# A minibinder against a Mucilaginibacter sorting domain protein

The target was a secretion system C-terminal sorting domain-containing protein from Mucilaginibacter, possibly just one domain of it.

Target sequence: MKNSIKLAALLMLATTGVFAATPAKTTEPAKDEITVQSSAKNLLVGVSIQKETAGRAYVTFYDNNHNQVMTDFLPKNASVEKVYNLAELPYGTYTMAVASNKQVITKQIQVYKEFGKKTYVFLQ

Starting minibinder, 63 residues: DDDDYDEFFFEINGKTIKAVVKDGELYYNKIDENGVINAFFSKLKAKDPAEVRRIVEERLAAQ

Here is the predicted structure of the unmutated complex.
């Protein structure tokens, strides 16, 4: 006794959606940006730090013997603009280091007398 | 924690002084309208604000 009447072969649609799981998103860490500006006529040095990551920041001046002669600790979590007055530095050569996290800029500075006046220049 | 330090602000002789104690060392900056002026002190062990102020005053008077 056979009772087979229904055929039902149904189902499945082909989708053309080809998108597998997306690859891991690639991100480059933003880095802090340090800018140094000179105004030798006024014995001033401008420093700008645009912070992208919270962390250690400072400006240090070294003499020829690697002694720290001026150090300014900067906020860990804020961008800054600073002006440094070199008027009290004796004549000589100095290294200015500006650090923010892993970003470091150094400038060599000569403080000297020109036409009877104290001034400075960045040595390249 | 390497980034931790104690920070103090004083008014001395009409100038703003920023003083920082980090790892037992005292740093101070003279700040005026023309920018930051600084001198480095080494190996000082002071964390009391009144003691820090007294040390800075003594150093400024010696200049």
């Amino acid at each position: 006794m056979k009772n087979s009447i229904k055929l039902a072969a149904l189902l499945m649609l082909a989708t053309t959606g080809v998108f597998a799981a997306t690859p891991a998103k690639t991100t480059e860490p933003a880095k802090d940006e340090i800018t140094v500006q000179s105004s030798a006529k006024n014995l001033l040095v401008g420093v700008s730090i645009q912070k992208e990551t919270a962390g250690r920041a400072y400006v240090t001046f070294y003499d020829n013997n690697h002694n720290q002669v001026m150090t300014d600790f900067l906020p860990k979590n804020a961008s800054v603009e600073k002006v440094y007055n070199l008027a009290e530095l004796p004549y000589g050569t100095y290294t200015m280091a500006v650090a923010s996290n892993k970003q470091v800029i150094t400038k060599q500075i000569q403080v000297y007398k020109e036409f009877g006046k104290k001034t400075y220049v960045f040595l390249q | 924690d390497d980034d931790d330090y104690d920070e103090f602000f004083f008014e001395i002789n009409g100038k703003t002084i920023k003083a920082v104690v980090k790892d037992g060392e005292l740093y101070y900056n003279k700040i005026d309208e023309n920018g930051v002026i600084n001198a480095f002190f080494s190996k000082l062990k002071a964390k009391d604000p009144a003691e820090v102020r007294r040390i800075v005053e003594e150093r400024l008077a010696a200049q």

All structures and binding outcomes here were predicted by computer, and none was measured experimentally.

The site lay mainly along two stretches of the target, Q68 to K76 and K82 to P90, both part strand and part loop. In the starting model, binder Y5, V20, K22 and Y27 gathered around target F73. Binder D3, D4, K18 and K30 formed salt bridges with target R56, K76, D72 and E88, respectively.

Each trial was compared with the parent sequence, meaning the best design up to that point.

## The binder's third strand

Trial 1 made the change Y27→W, where the binder's tyrosine had rested against target T71 and F73. The variant was predicted to bind worse, and the starting design remained the parent sequence. No reliable bound arrangement emerged, so the new contacts were unknown. The larger indole may have fitted poorly in the space beside F73.

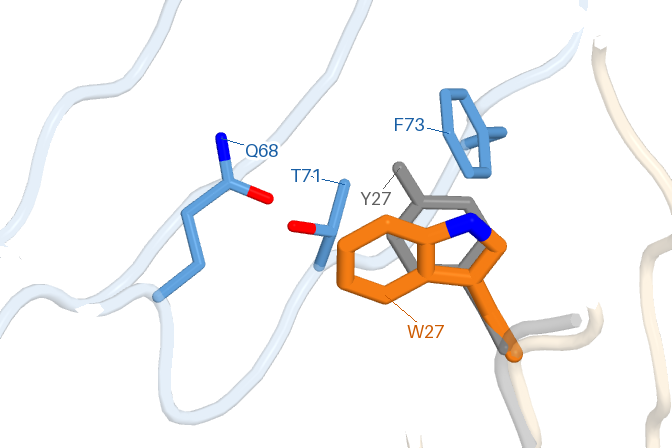
Y27→W near target Q68, T71 and F73, with the old side chain in gray, the new one in orange and target residues in blue. Only one of the repeated predictions is pictured each time, with dashes for its possible hydrogen bonds; the description keeps to bonds found in a majority of the models.

In trial 2, D32→Q replaced an aspartate on the same strand that had no consistent contact with the target. This was predicted to improve binding, and Q32 was carried forward. The glutamine only grazed target N85, but there were gains elsewhere: binder N38 hydrogen-bonded to target E88, and binder A39 settled against target F61 and L89. Binder K18 also no longer sat close to the like charge of target K82. The benefit was probably indirect, perhaps from a small shift in how the binder was seated.

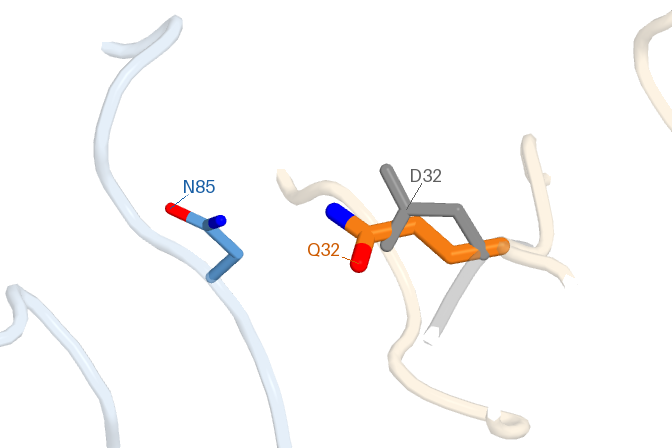
D32→Q beside target N85.

## Contacts around target F73 and the V69–D72 strand

Trial 3 combined Y5→N/F41→Y/S42→G. The binder's loop residues Y5 and F41 had lain against target F73 and against target V69, P90 and Y94, respectively. S42, in the fifth strand, had shared a backbone hydrogen bond with V69. Together the changes were predicted to impair binding severely, and they were dropped. The complex could not be modelled with confidence. Losing an aromatic ring at 5, adding a hydroxyl at 41 or loosening the backbone with glycine could each have contributed.

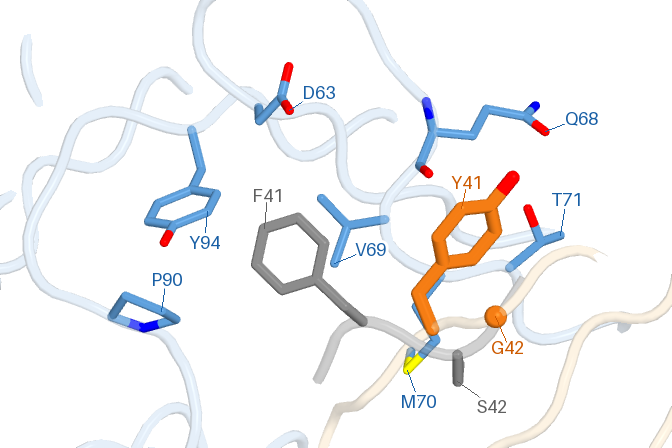
F41→Y and S42→G, with the variant laid onto the earlier pose, near target V69, M70, T71, P90 and Y94.

Trial 4 lengthened a third-strand amide with N29→Q. The asparagine had hydrogen-bonded to the backbone of target T71 and leaned on target D72. Predicted binding was worse, so N29 stayed. The glutamine kept both interactions, reached target M70 and added a hydrogen bond to D72. These contacts did not explain the loss, and showed that a richer set of contacts need not make a better design.

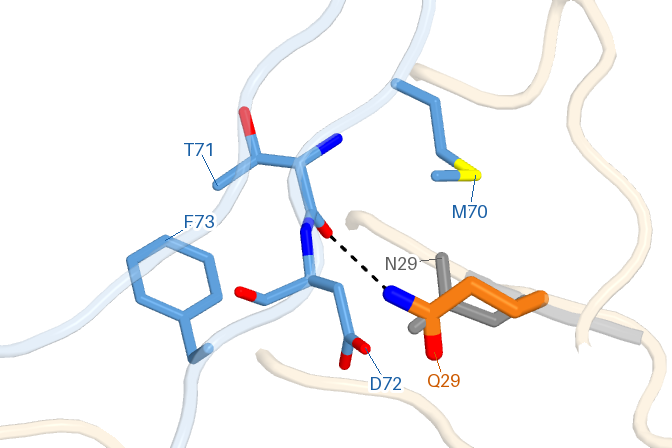
N29→Q alongside target M70, T71, D72 and F73.

Y5→W/K22→P/F40→I made up trial 5. Binder Y5 and the second-strand K22 had both touched target F73, while the loop residue F40 had lain against target E88. This variant was predicted to bind far worse and was set aside, with no dependable placement on the target. Proline lacks a backbone NH and often disrupts strands, which made it a plausible cause, but its effect could not be separated from the other changes.

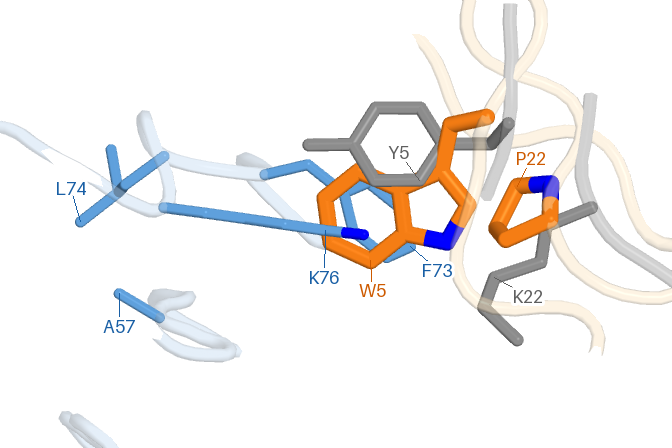
Y5→W and K22→P, with the variant overlaid on the earlier pose, near target A57, F73, L74 and K76.

## The binder's fourth strand and the residues after it

Trial 6 tested D3→S/V36→Q/F41→D. Binder D3 had formed a salt bridge with target R56, V36 had sat against target V83 and N85, and F41 had covered target V69, P90 and Y94. A large loss of binding was predicted, and the parent sequence was kept. The bound geometry was uncertain. The set removed a charge pair and put polar groups in place of nonpolar contacts, and the carboxylate at 41 may have been especially costly to bury.

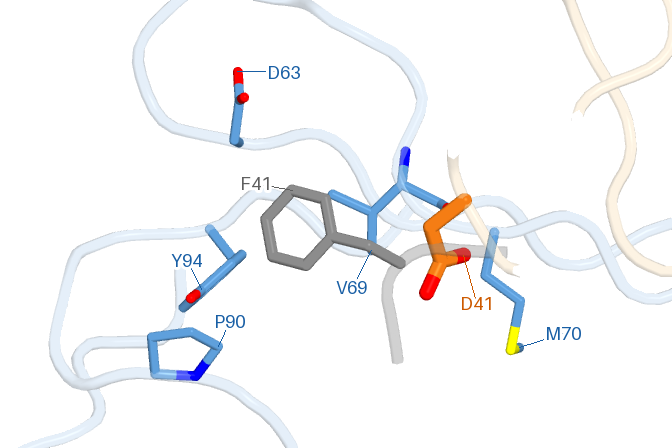
F41→D, with the variant placed on the earlier pose, among target D63, V69, M70, P90 and Y94.

Trial 7 introduced N29→L/I37→Y/N38→S. Binder N29 had contacted target T71 and D72, and N38 had hydrogen-bonded to target E88. I37 had paired its backbone with target V83 and N85, while its side chain lay against target K82 and Y84. The combination was predicted to impair binding heavily and was not retained. It gave no trustworthy complex. A bulky tyrosine might have disturbed the strand pairing, although leucine and serine also altered hydrogen-bonding side chains.

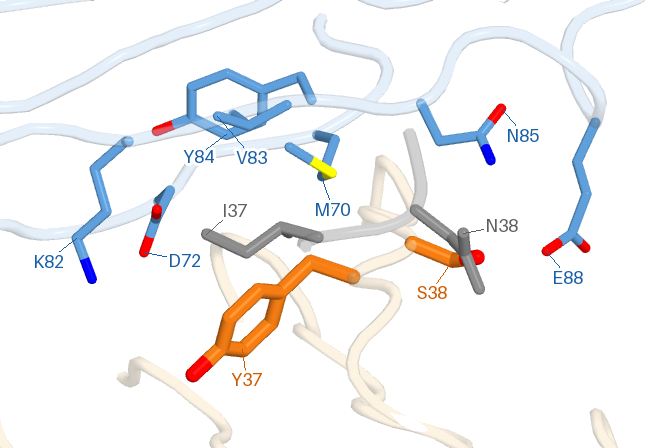
I37→Y and N38→S, with the variant laid onto the earlier pose, near target K82, V83, Y84, N85 and E88.

Trial 8 changed only S42→T, at the binder residue whose backbone had bonded to target V69. The design was predicted to bind much worse, so serine stayed. The model could not settle on a bound position. Threonine can make the same backbone bond and usually suits strands, so the old contact offered no explanation. Its extra methyl group may have crowded this spot.

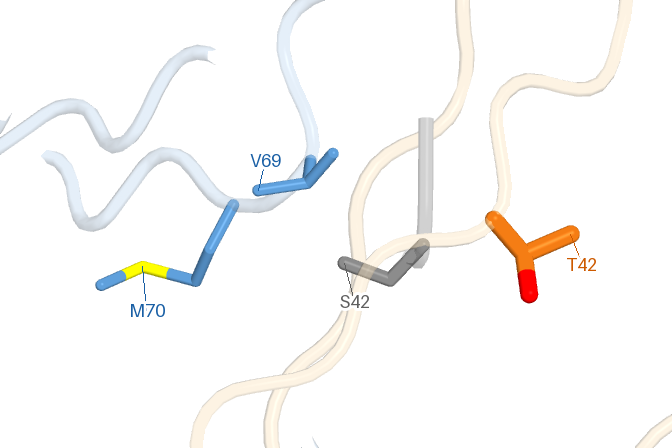
S42→T next to target V69 and M70.

In trial 9, N38→D swapped the binder amide that had hydrogen-bonded to target E88 for a carboxylate. Binding was predicted to improve, and D38 joined Q32 in the parent sequence. The hydrogen bond disappeared, leaving a negative charge near the negative E88. That would normally be unfavorable, so the contacts did not account for the gain. Aspartate may have helped shape the binder where its strand turned into a loop.

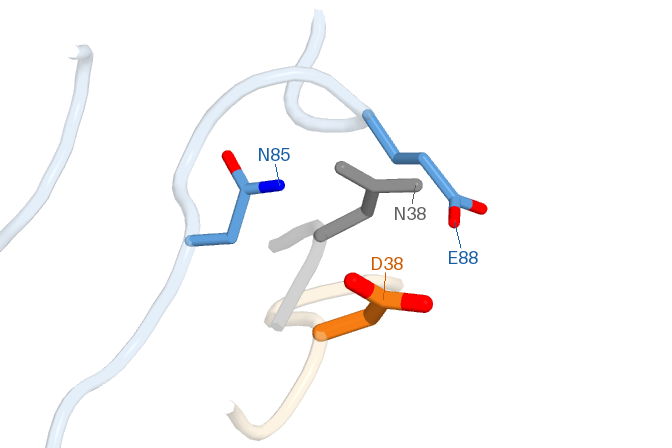
N38→D near target N85 and E88.

## The binder loop facing target F61 and L86–P90

Trial 10 enlarged a loop aromatic with F40→W, where the phenylalanine had rested on target E88. The change was predicted to impair binding sharply and was discarded. Tryptophan spread across target N85, L86, E88 and L89, while binder D3 gained contact with target K76 and binder D38 hydrogen-bonded to N85. However, binder A39 lost both its contact with target F61 and its backbone bond to N85, and binder N29 drew away from target D72. In this version of the loop, the larger ring seemed to make room at its neighbors' expense.

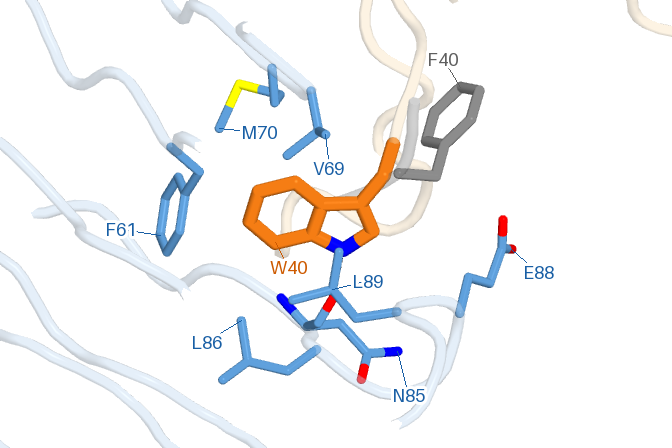
F40→W among target F61, N85, L86, E88 and L89.

F41→I followed in trial 11. In the parent sequence, this binder ring had touched target D63, V69, P90 and Y94. The variant was predicted to bind far worse, and F41 was kept. Isoleucine still met V69 and P90 but no longer reached D63 or Y94, and binder D38 picked up a hydrogen bond to target N85. The shorter, branched side chain apparently gave up part of the ring's coverage without supplying a useful interaction of its own.

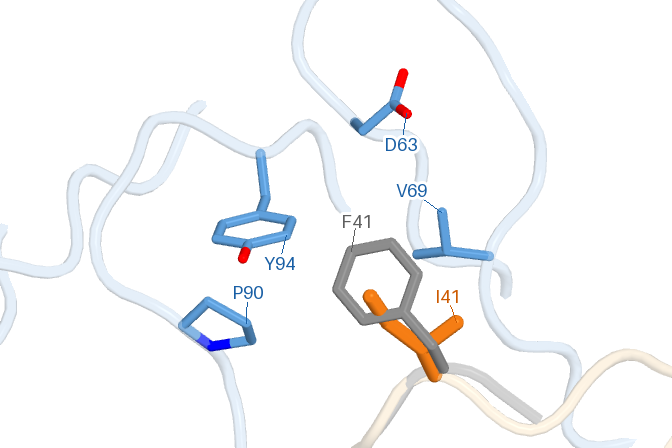
F41→I near target D63, V69, P90 and Y94.

Trial 12 tried A39→M. The binder's alanine had nestled against target F61 and L89 and shared a backbone hydrogen bond with target N85. Predicted binding fell steeply, so alanine remained. Methionine touched target F61, M70, L86 and L89, and binder D38 bonded to N85, but the backbone bond from position 39 was gone. Binder N29 also lost its hold on target T71 and D72, and binder F41 left target P90. The long side chain matched the hydrophobic surroundings chemically but probably wedged the surfaces apart.

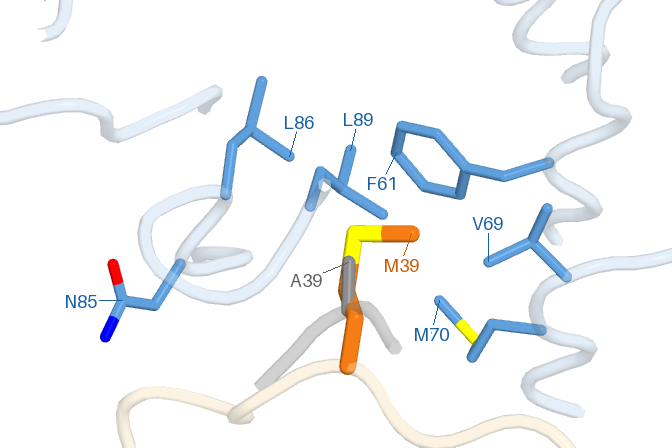
A39→M amid target F61, M70, N85, L86 and L89.

## The binder's third and fourth strands and the adjoining loop

Trial 13 made I37→Q, at the binder residue that had paired its backbone with target V83 and N85 and lain against target K82 and Y84. This was predicted to impair binding greatly, and the parent sequence stood. No credible docked structure was obtained. Isoleucine favors strand geometry and offers a compact nonpolar surface to a tyrosine ring and a lysine's carbon chain. Flexible, polar glutamine probably served neither role as well.

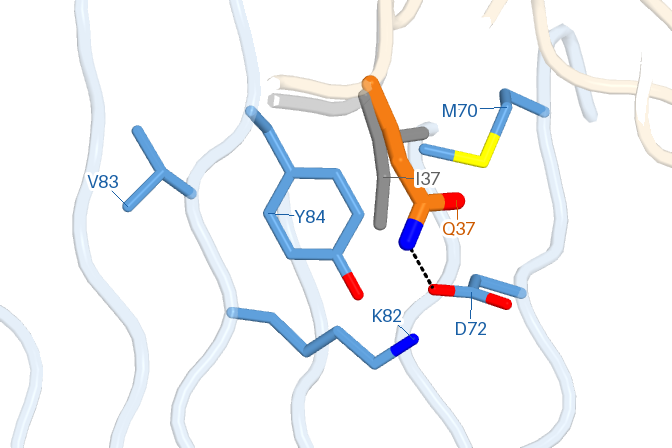
I37→Q beside target K82, V83 and Y84.

Trial 14 brought together L26→Y/N29→F/F41→Q. Binder L26, in the third strand, had made no lasting target contact. N29 had bonded to the backbone of target T71 and touched target D72, and F41 had lain on target D63, V69, P90 and Y94. The resulting design was predicted to bind better, and all three changes entered the parent sequence.

Binder Y26 still had no steady partner on the target, while F29 lay against target M70 and D72. Q41 touched target V69 and M70, paired its backbone with V69 and hydrogen-bonded to the backbone of T71. Binder Y27 also bonded to the T71 backbone but left target F73. Binder A39 lost contact with target L89, and binder S42 gave up its backbone bond to V69. The binder thus appeared to engage the V69–T71 strand in a new way, using an amide at 41 that isoleucine could not offer. No change was tested alone, so the credit belonged to the set.

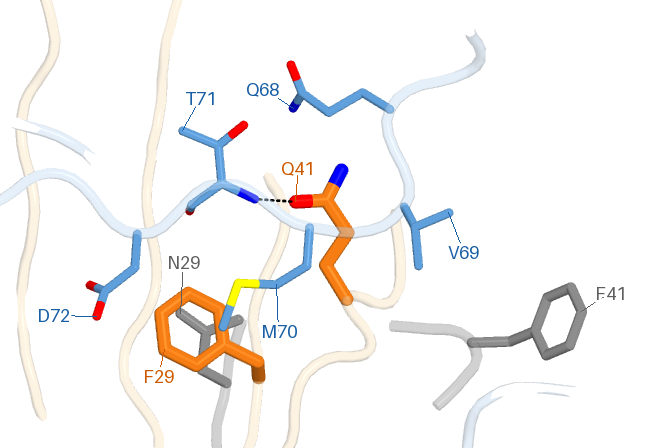
F41→Q and N29→F, with the old binder laid onto the new pose, along target Q68, V69, M70, T71 and D72.

Trial 15 applied F40→W to this new parent sequence, in which binder F40 still rested on target E88. Predicted binding was essentially unchanged, and phenylalanine was retained. The indole now lay over target V69, E88, L89 and P90. It may have used space vacated by the ring at 41, which would explain why a change so costly in trial 10 was tolerated here.

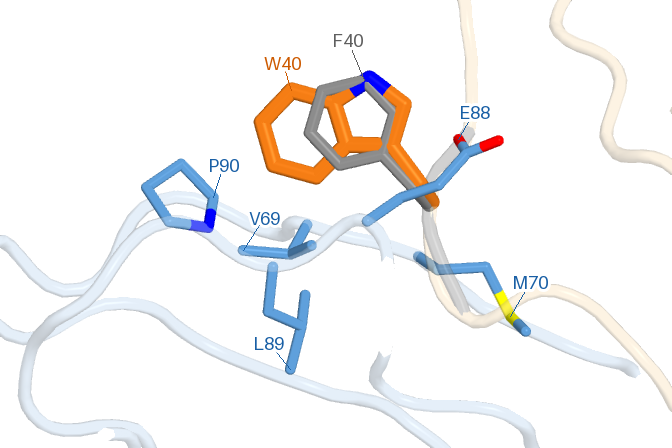
F40→W against target V69, M70, E88, L89 and P90.

In trial 16, D38→S removed the binder charge that had sat close to target E88. The variant was predicted to bind much worse, so D38 stayed. Its position on the target could not be established. Relieving the apparent repulsion brought no benefit, and with aspartate also ahead of asparagine, the carboxylate seemed to have a role that its target contacts did not reveal.

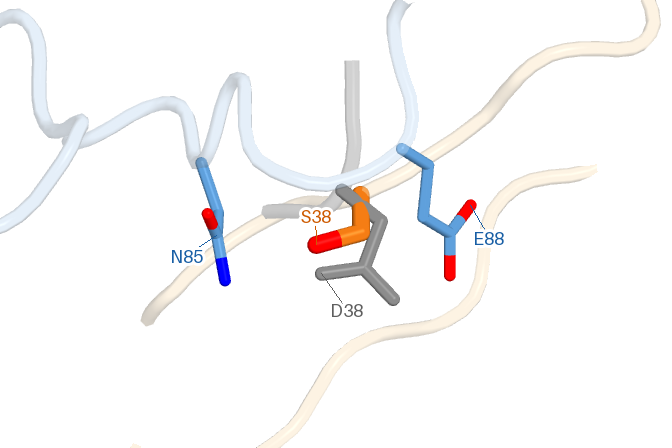
D38→S close to target N85 and E88.

## Loop contacts with target F73 and E88

Trial 17 tested Y5→R, replacing the binder ring that had leaned on target F73. It was predicted to impair binding severely and was not adopted. There was no reliable complex to inspect. Arginine may have been a poor substitute for the tyrosine's fit against F73, and it brought positive charge toward a region bearing target R56 and K76.

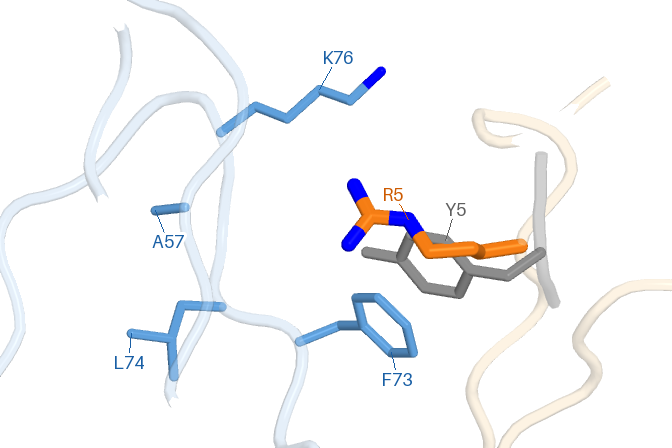
Y5→R near target A57, F73, L74 and K76.

Trial 18 combined V36→I/D38→S/F40→W. Binder V36 had touched target V83 and N85, D38 had been near target E88, and F40 had lain against E88. The design was predicted to bind far worse, leaving the parent sequence in place, and no convincing bound structure was found. On this same parent, D38→S alone had been very damaging and F40→W neutral. Serine was therefore the likeliest cause, and the effect of isoleucine remained unknown.

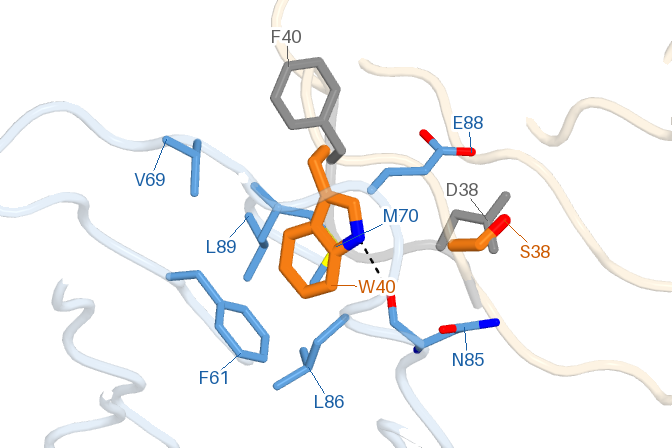
F40→W and D38→S among target F61, V69, N85, L86, E88 and L89.

## What the target wants from a binder

The best design came from trial 14 and carried L26→Y/N29→F/D32→Q/N38→D/F41→Q. It was predicted to bind far better than the starting design, with a confidently modelled interface.

Final sequence: DDDDYDEFFFEINGKTIKAVVKDGEYYYFKIQENGVIDAFQSKLKAKDPAEVRRIVEERLAAQ

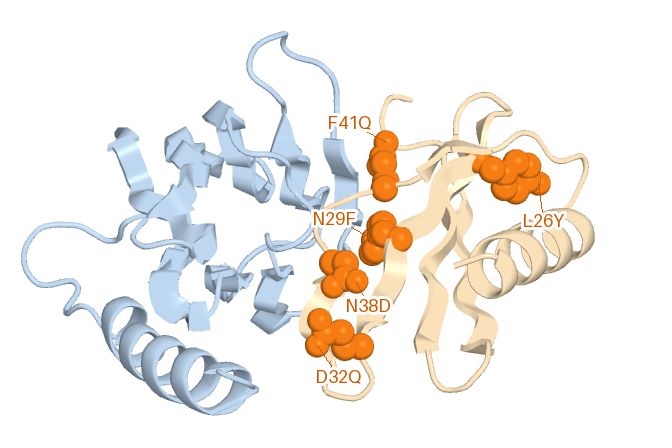
The whole final complex, with the target in pale blue, the binder in pale orange and the side chains that differ from the start as orange spheres.

The predictions favored a binder that paired its backbone with both target stretches: I37 and A39 with target V83 and N85, and Q41 with target V69. Binder position 37 suited a branched nonpolar side chain against target K82 and Y84, and position 39 a small one against target F61. Aspartate was preferred at 38 despite nearby target E88, and glutamine over aspartate at 32. An aromatic at 29 and an amide at 41 were favored as a set with Y26, while position 40 then accepted phenylalanine or tryptophan.

Tyrosine was the preferred residue among those tried at binder position 5, against target F73, and at 27, against target T71. Binder V20 and K22 also flanked F73, and V36 lay on target V83 and N85. Salt bridges from binder D3, K18 and K30 to target R56, D72 and E88 persisted, though none was tested in isolation.

The predictions argued against arginine at binder position 5, tryptophan at 27, glutamine at 37, serine at 38 and a long side chain at 39. In the earlier parent sequences they also disfavored glutamine at 29, isoleucine at 41, threonine at 42, and tryptophan at 40 beside F41. Above all, they disfavored added bulk that won side-chain contacts at the cost of backbone pairing with the target.